The target is the SEFIR domain-containing protein from Bacillales, possibly shown here as just one domain of a longer chain.
Target sequence: MSQRNPKVFVSYSWDNIEHQQWVVDLTNGLRRKGIDATMDLFQTQQKTVNLNRMMIENIKQSDYVVVVLTEEYAKKADNFQGGVGFETLLTIPDIKNNLSKLIFIMRHNGDYTKVFPFHVRDIYAIDFSNDNQFESKLEELIYKIYDVPLYEVDPIGIMPDLKPWDK
The binder is a minibinder of 63 residues that folds into three helices.
Starting binder sequence: MGLPERVKEKVNRILSPEEQKIFYDEYNKFYEKVKDKSPDSDEFKVELTLAIFRVLYLLQQLQ

The two are predicted to dock like this:
């Protein structure tokens, strides 16, 4: 059992002031639950930011990277000199050994079907889009960071002595 | 925009056959969605990022 606080980097894009404050609230929510959660306020506020490089650099130095998926995040993910984005995937060092560090969460604004045309079923991401559910979704994320299942599963019991139903 | 041979060779070296199937399936889906779109368009950028993250997610599930 780890005796250290889990180290988490929150990877997000600067979409607007409300989203920025929301990410601060998420990060502080994690910190109040014993997680060493950080975010790079200065770099993400720049007009040009390489979100994928930032994610790659932090994946080695953190226990997890929480990727906050928004439409602006997807537009700003800078893998692409000249539109050849899949080559960037291949530059991730030790990609197979670091895949378990990625946690996807998502946040939409407004009309989810028109503003966020992602196929959510193709990527499991904890959905933080409903602010009324923020605390329950934060708890789900905390359980994932601490590697604790949401539900306890009993051990396999002893096989019963089953007999046909007859009178 | 087809994949350069250099990229294909690297994929085939790094990924297992099962992982290669995931990569090429997701690349082909992405390509079909954006083949008529400008690489500078928001639509192209969003679809490309999602395709990359979808590959990462699916590879994660194989582990």

The site on the target is a largely greasy surface with charges around it. In the starting model, helix 3 of the binder does most of the work. Its Phe53 and Leu56 sit among target residues such as Leu69, Leu89, Leu99 and Phe104, while its Thr49 hydrogen-bonds to the backbone of the target's Ala74. Helices 1 and 2 cover the target's Phe86, Glu87, Leu89 and Leu90. Salt bridges link binder Arg6 to target Glu87, binder Glu19 to target Lys96, and binder Asp42 to target Lys75.

Every structure and every verdict below is a prediction model's view of the interface, not a lab result. Each mutant is compared with the current lead, the best design so far, which at first is the starting design.

The first mutant carries one edit near the end of helix 1, Ile14→Met. The predicted effect is close to neutral, so the current lead stays. Ile14 makes only slight contact with the target's Lys96, whereas Met14 rests against the target's Pro93. One nonpolar side chain replaces another at the rim, which probably explains the small change.

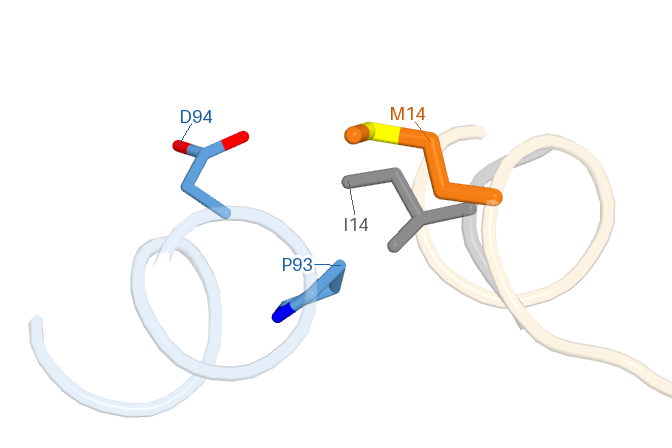
Binder edit Ile14→Met, with the old side chain in gray, the new one in orange and target residues Pro93 and Asp94 in blue. Throughout, dashed lines are the polar contacts of just the one model drawn; a bond that most other predictions lack is treated as absent in the text.

The next mutant combines Arg6→Val on helix 1 with Phe44→Arg on helix 3. Together they are predicted to destabilize the complex severely, and the lead is unchanged. Arg6 pairs with the target's Glu87, and Phe44 only grazes the target's Gly83. Neither new residue is placed with confidence. Valine has no charge to offer Glu87, a likely part of the loss, though the pair cannot be separated.

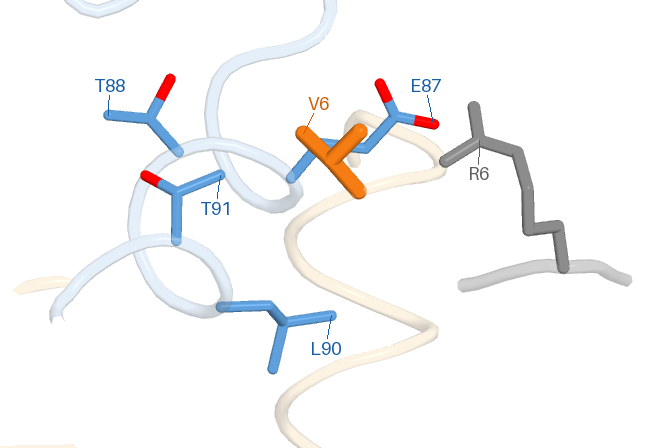
Binder edit Arg6→Val, laid onto the earlier design's pose, near target residues Glu87, Thr88, Leu90 and Thr91.

Another mutant brings three edits: Gly2→Pro in the leading loop, and Val46→Arg and Leu48→Arg on helix 3. The calculation sees no real difference, and the lead stands. Residue 2 has no steady contact before or after. Arg46 keeps the target's Ala74 but trades Phe118 for Lys114, while Arg48 keeps Gly85 and Phe86 and hydrogen-bonds to the backbone of Asp78. Setting an arginine beside the target's Lys114 may offset some of that gain, but the pose also shifts, so this remains a guess.

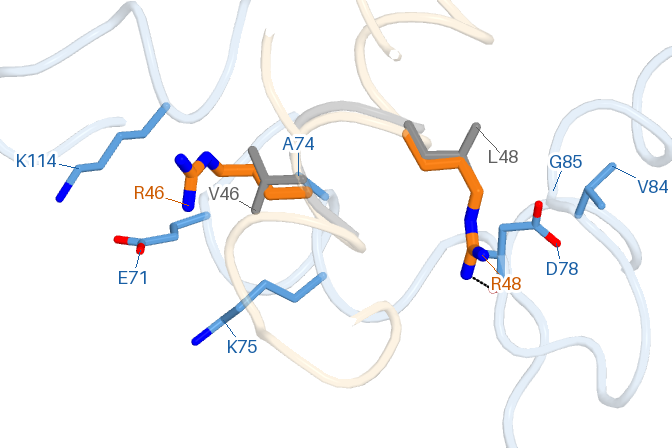
Binder edits Leu48→Arg and Val46→Arg, near target residues Ala74, Asp78, Gly85 and Lys114.

Now come Lys10→Ile on helix 1 with Leu50→Met and Leu59→Asp on helix 3. This mutant is strongly disfavored by the calculation, and the lead remains. In the lead, Lys10 hydrogen-bonds to the backbone of the target's Leu90, Leu50 packs against Phe118, and Leu59 lightly meets Leu99. All three replacements lack a dependable position. Isoleucine cannot supply lysine's hydrogen bond, and aspartate puts charge near a leucine; either could contribute.

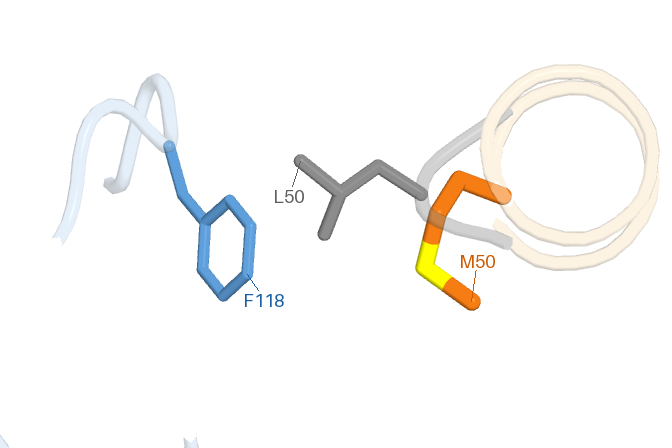
Binder edit Leu50→Met, laid onto the earlier design's pose, near target residue Phe118.

The following mutant holds Arg6→Lys, Leu50→Asn and Gln60→Arg. It is expected to hurt binding, so it is not carried forward. Arg6 pairs with target Glu87, Leu50 rests on Phe118, and Gln60, near the end of helix 3, hydrogen-bonds to the backbone of Leu99 and Leu102. None of the new side chains settles reliably. Lys6 keeps the positive charge, so lost charge is not an obvious cause; polar Asn50 facing Phe118 is a plausible one, though unproven.

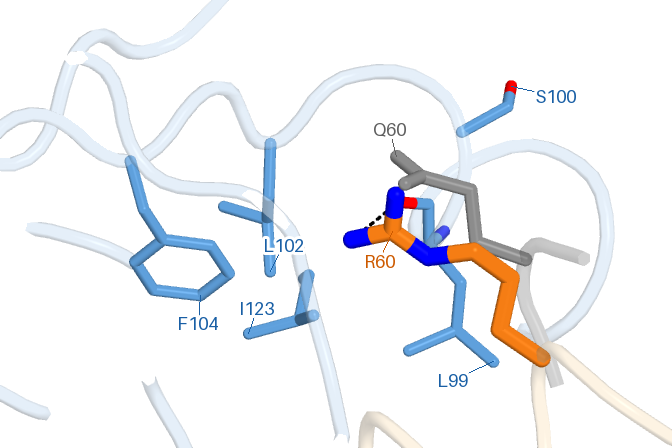
Binder edit Gln60→Arg, near target residues Leu99, Ser100, Leu102, Phe104 and Ile123.

Two helix 3 edits come next, Leu56→Met and Gln60→Trp. The modelled interface deteriorates, and the lead holds. Leu56 is buried among the target's Leu89, Ile95, Leu99 and Leu102, with Gln60 bonded to the backbone close by. Both replacements are poorly resolved. Tryptophan is much bulkier than glutamine and cannot offer the same amide, which may matter here, but the contribution of Met56 is unknown.

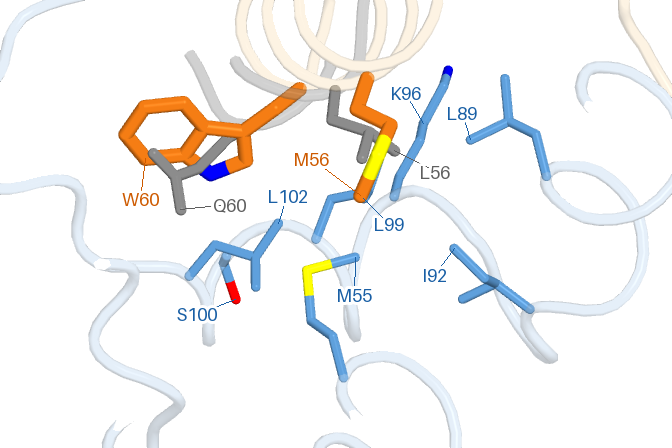
Binder edits Leu56→Met and Gln60→Trp, near target residues Leu89, Leu99, Ser100 and Leu102.

Leu56→Thr is then tried alone. It is predicted to destabilize the complex, and the lead does not change. The same four greasy target residues surround this position, and Thr56 has no trustworthy placement among them. Threonine is smaller and more polar than leucine, so it probably fills this pocket less well.

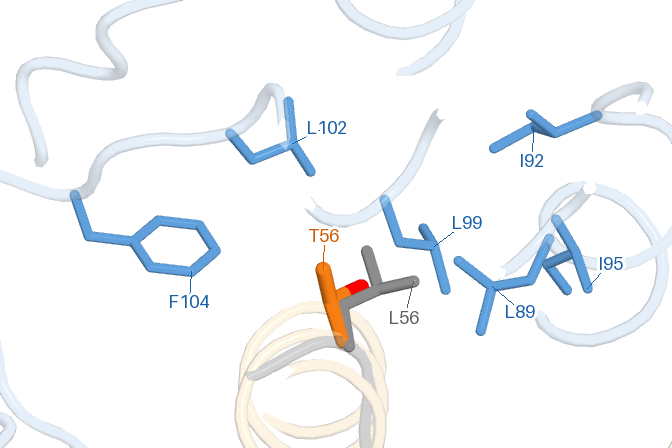
Binder edit Leu56→Thr, near target residues Leu89, Ile95, Leu99, Leu102 and Phe104.

The next mutant joins Leu15→Gly, in the loop after helix 1, to Lys45→Ile and Arg54→Ile on helix 3. The predicted effect is strongly negative, leaving the lead as it was. Leu15 brushes the target's Lys96, Lys45 brushes Ala74 and Lys75, and Arg54 packs on Ile123. The model is unsure where any of the replacements lie. Glycine removes a whole side chain, a possible factor, but these old contacts are too modest to explain so large a drop.

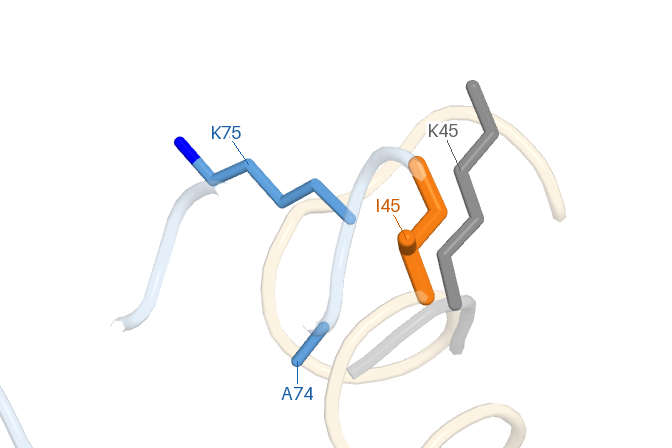
Binder edit Lys45→Ile, laid onto the earlier design's pose, near target residues Ala74 and Lys75.

Tyr27→Lys on helix 2 is paired with Glu47→Asp on helix 3. This mutant is predicted to stabilize the complex, and both edits are carried into the current lead. Tyr27 packs on the target's Phe86; Lys27 keeps that contact and adds a salt bridge to Glu87. Residue 47 has no steady target contact either way. The new charge pair is the likeliest reason, though the pose shifts too, with Leu50 reaching Phe116 and Arg54 hydrogen-bonding to the backbone of Asp122.

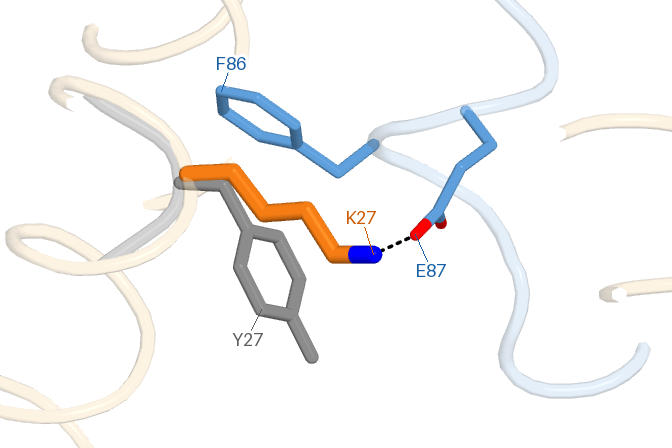
Binder edit Tyr27→Lys, near target residues Phe86 and Glu87.

On that lead, a mutant combines Ile14→Gln, Thr49→Phe and Gln60→Val. It is heavily disfavored by the calculation and is dropped. Ile14 now packs on the target's Lys96 and hydrogen-bonds to it through its own backbone. Thr49 bonds to the backbone of Ala74 and packs on Ala74 and Ala77, while Gln60 still holds the backbone of Leu99 and Leu102. No replacement has a clear pose. Phe49 and Val60 both lack the side-chain hydrogen bonds of the originals, a probable but unseparated cost.

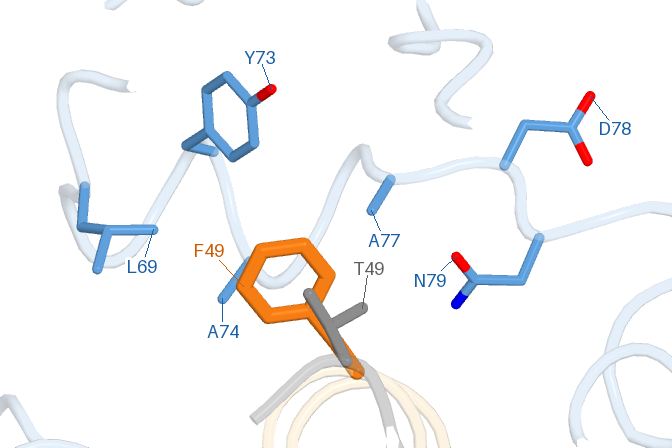
Binder edit Thr49→Phe, near target residues Tyr73, Ala74, Ala77 and Asp78.

Phe23→Tyr, on helix 2, follows as a single edit. The modelled interface is essentially unchanged, and the lead stays. Phe23 touches the target's Phe86, Glu87 and Leu90; Tyr23 keeps Phe86 and Leu90 but not Glu87. The ring is preserved, which fits the flat result, and the added hydroxyl finds no hydrogen bond to the target.

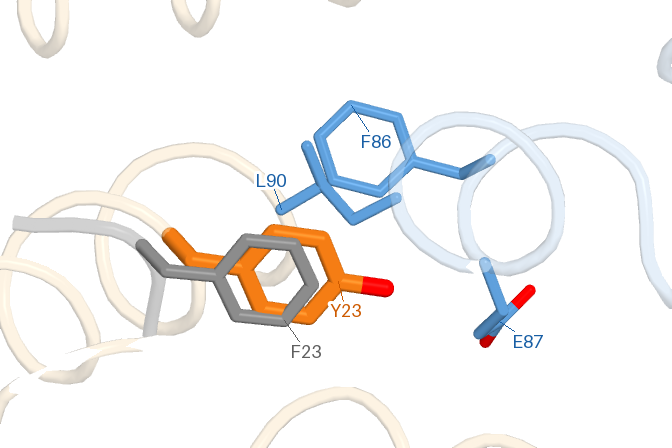
Binder edit Phe23→Tyr, near target residues Phe86, Glu87 and Leu90.

Thr49→Leu is tested by itself. It is expected to hurt badly, so Thr49 remains in the lead. This threonine hydrogen-bonds to the backbone of the target's Ala74 while sitting against Ala74 and Ala77. Leu49 has no well-defined placement. Leucine cannot make that hydrogen bond and is larger, and either fault could account for the loss.

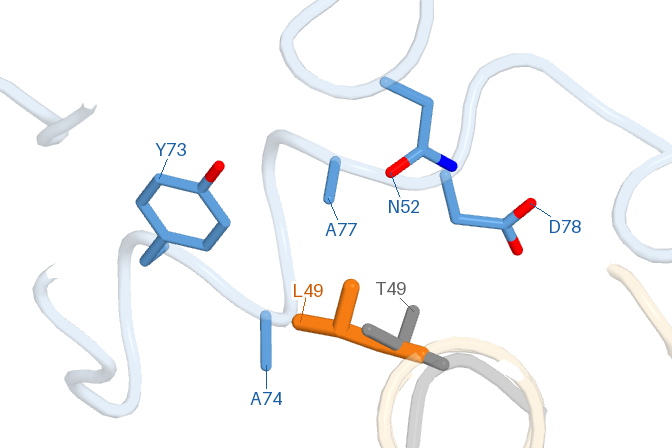
Binder edit Thr49→Leu, near target residues Asn52, Tyr73, Ala74, Ala77 and Asp78.

Another single edit, Leu59→Glu, falls near the end of helix 3. A large destabilization is predicted, and the lead is kept. Leu59 packs on the target's Leu99, whereas Glu59 cannot be positioned with confidence. A negative charge is a poor partner for leucine, which is the simplest reading.

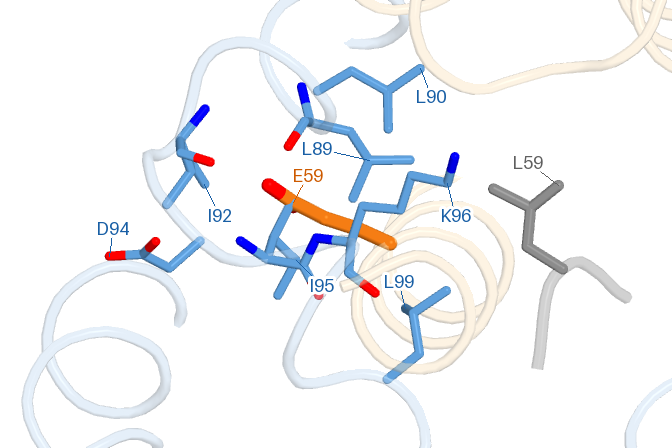
Binder edit Leu59→Glu, laid onto the earlier design's pose, near target residues Leu89, Ile95, Lys96 and Leu99.

Leu48→Arg returns, this time alone and on the newer lead. It is favored by the calculation and becomes part of the current lead. Leu48 packs on the target's Gly85 and Phe86. Arg48 retains both, reaches Phe80 and forms a salt bridge with Asp78. That added charge pairing probably outweighs the loss of one contact elsewhere, between Thr49 and target Ala77.

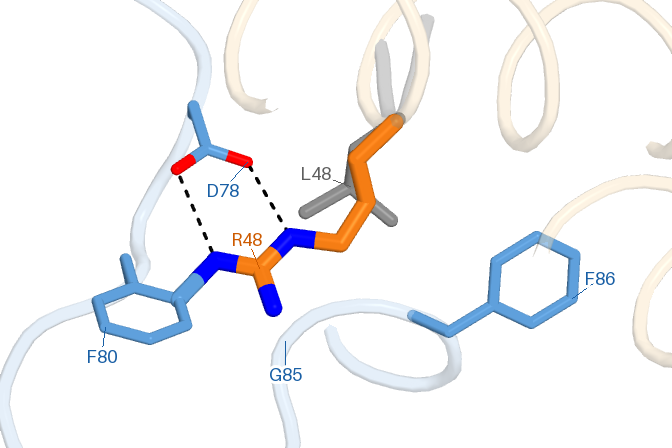
Binder edit Leu48→Arg, near target residues Asp78, Phe80, Gly85 and Phe86.

The next mutant pairs Pro39→Gln, in the loop before helix 3, with Arg48→Gly. The complex is predicted to be far less stable, and Arg48 stays in the lead. Pro39 has no steady target contact, while Arg48 holds Asp78, Phe80, Gly85 and Phe86. Neither replacement is confidently modelled. Glycine has no side chain with which to make any of Arg48's contacts, a likely contributor, although Gln39 may also play a part.

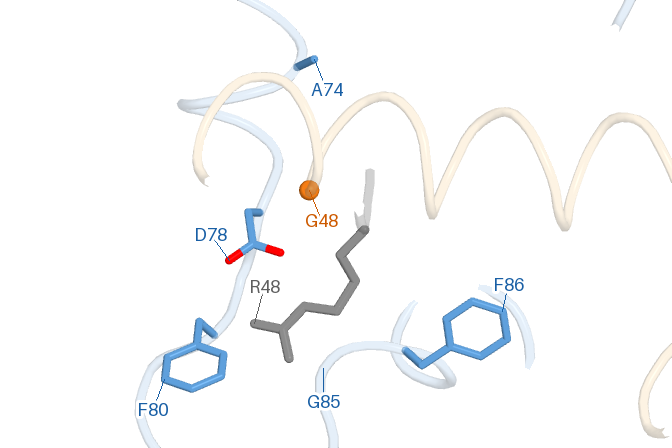
Binder edit Arg48→Gly, laid onto the earlier design's pose, near target residues Asp78, Phe80, Gly85 and Phe86.

Three edits arrive together: Phe23→Met on helix 2, with Val46→Gln and Phe53→Tyr on helix 3. The modelled interface improves, and all three enter the current lead. Met23 keeps the target's Phe86, Glu87 and Leu90. Gln46 still packs on Ala74 and Lys75 and gains a hydrogen bond to the backbone of Glu71. Tyr53 keeps its greasy neighbors, adds Met55 and hydrogen-bonds to Asn52. The new polar contacts, made without losing the packing, may explain the gain, but the edits cannot be ranked.

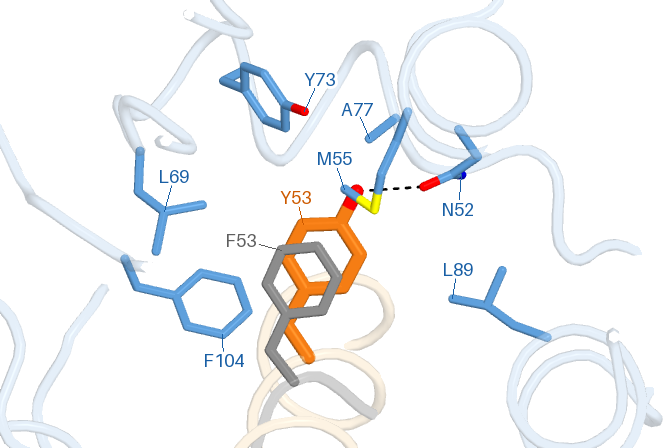
Binder edit Phe53→Tyr, near target residues Asn52, Met55, Leu69, Tyr73 and Phe104.

Next, Ile14→Val on helix 1 is joined by Gln20→Arg on helix 2. No meaningful change is predicted, and the lead is retained. Val14 packs on the target's Thr91 and Lys96 just as Ile14 does, and residue 20 has no steady target contact before or after. Similar size and greasiness at position 14 fit the neutral result.

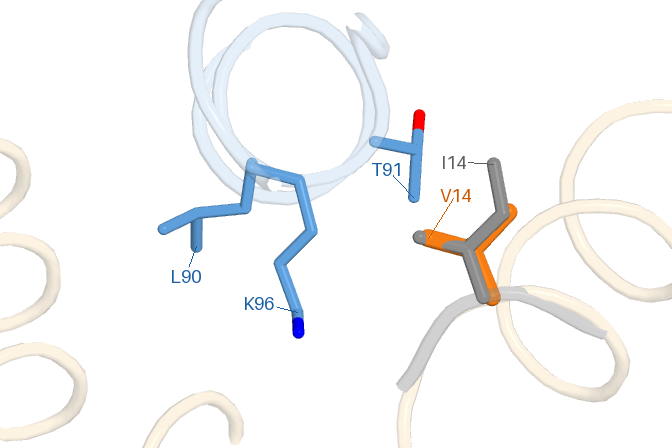
Binder edit Ile14→Val, near target residues Leu90, Thr91 and Lys96.

The overall best design is therefore the one with Met23, Gln46 and Tyr53 added to Lys27, Asp47 and Arg48. It is predicted to be far better than the start.
Final binder sequence: MGLPERVKEKVNRILSPEEQKIMYDEKNKFYEKVKDKSPDSDEFKQDRTLAIYRVLYLLQQLQ

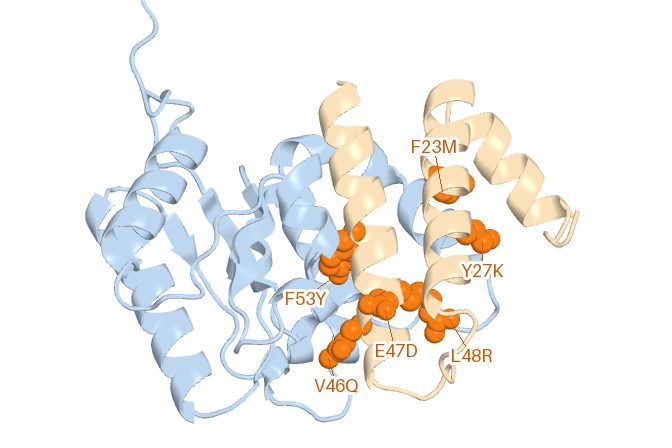
The whole final complex, with the target in pale blue, the binder in pale orange and the side chains that differ from the start as orange spheres.

What this target wants, as far as the predictions show, is a greasy core with well-matched polar contacts around it. Helix 3 carries most of the interface. Position 56 favors leucine among the target's leucines; threonine alone is worse, and methionine fails only in company. Position 59 favors a nonpolar side chain, since glutamate alone is strongly disfavored and aspartate appears in another losing mutant. Position 49 favors threonine, small and able to hydrogen-bond to the target's backbone. Leucine there is costly, and phenylalanine belongs to a losing group. Glutamine 60 looks worth keeping for similar backbone bonds, although its replacements were never tested alone.

Around that core, the predictions favor positive charge facing the target's acids: Arg48 toward Asp78, and probably Lys27 toward Glu87. Arg48 has the firmer support, because it helps as a single edit on the newer lead, though it showed no net gain within an earlier triple mutant. Tyr53 and Gln46 suggest that polar groups pay when they find a partner and keep the packing, but their separate effects are unknown. Position 14 is more forgiving, accepting isoleucine, methionine or valine. The main things to avoid are charge against the leucines, bulk or lost hydrogen bonding at position 49, and removal of a side chain that already holds several contacts.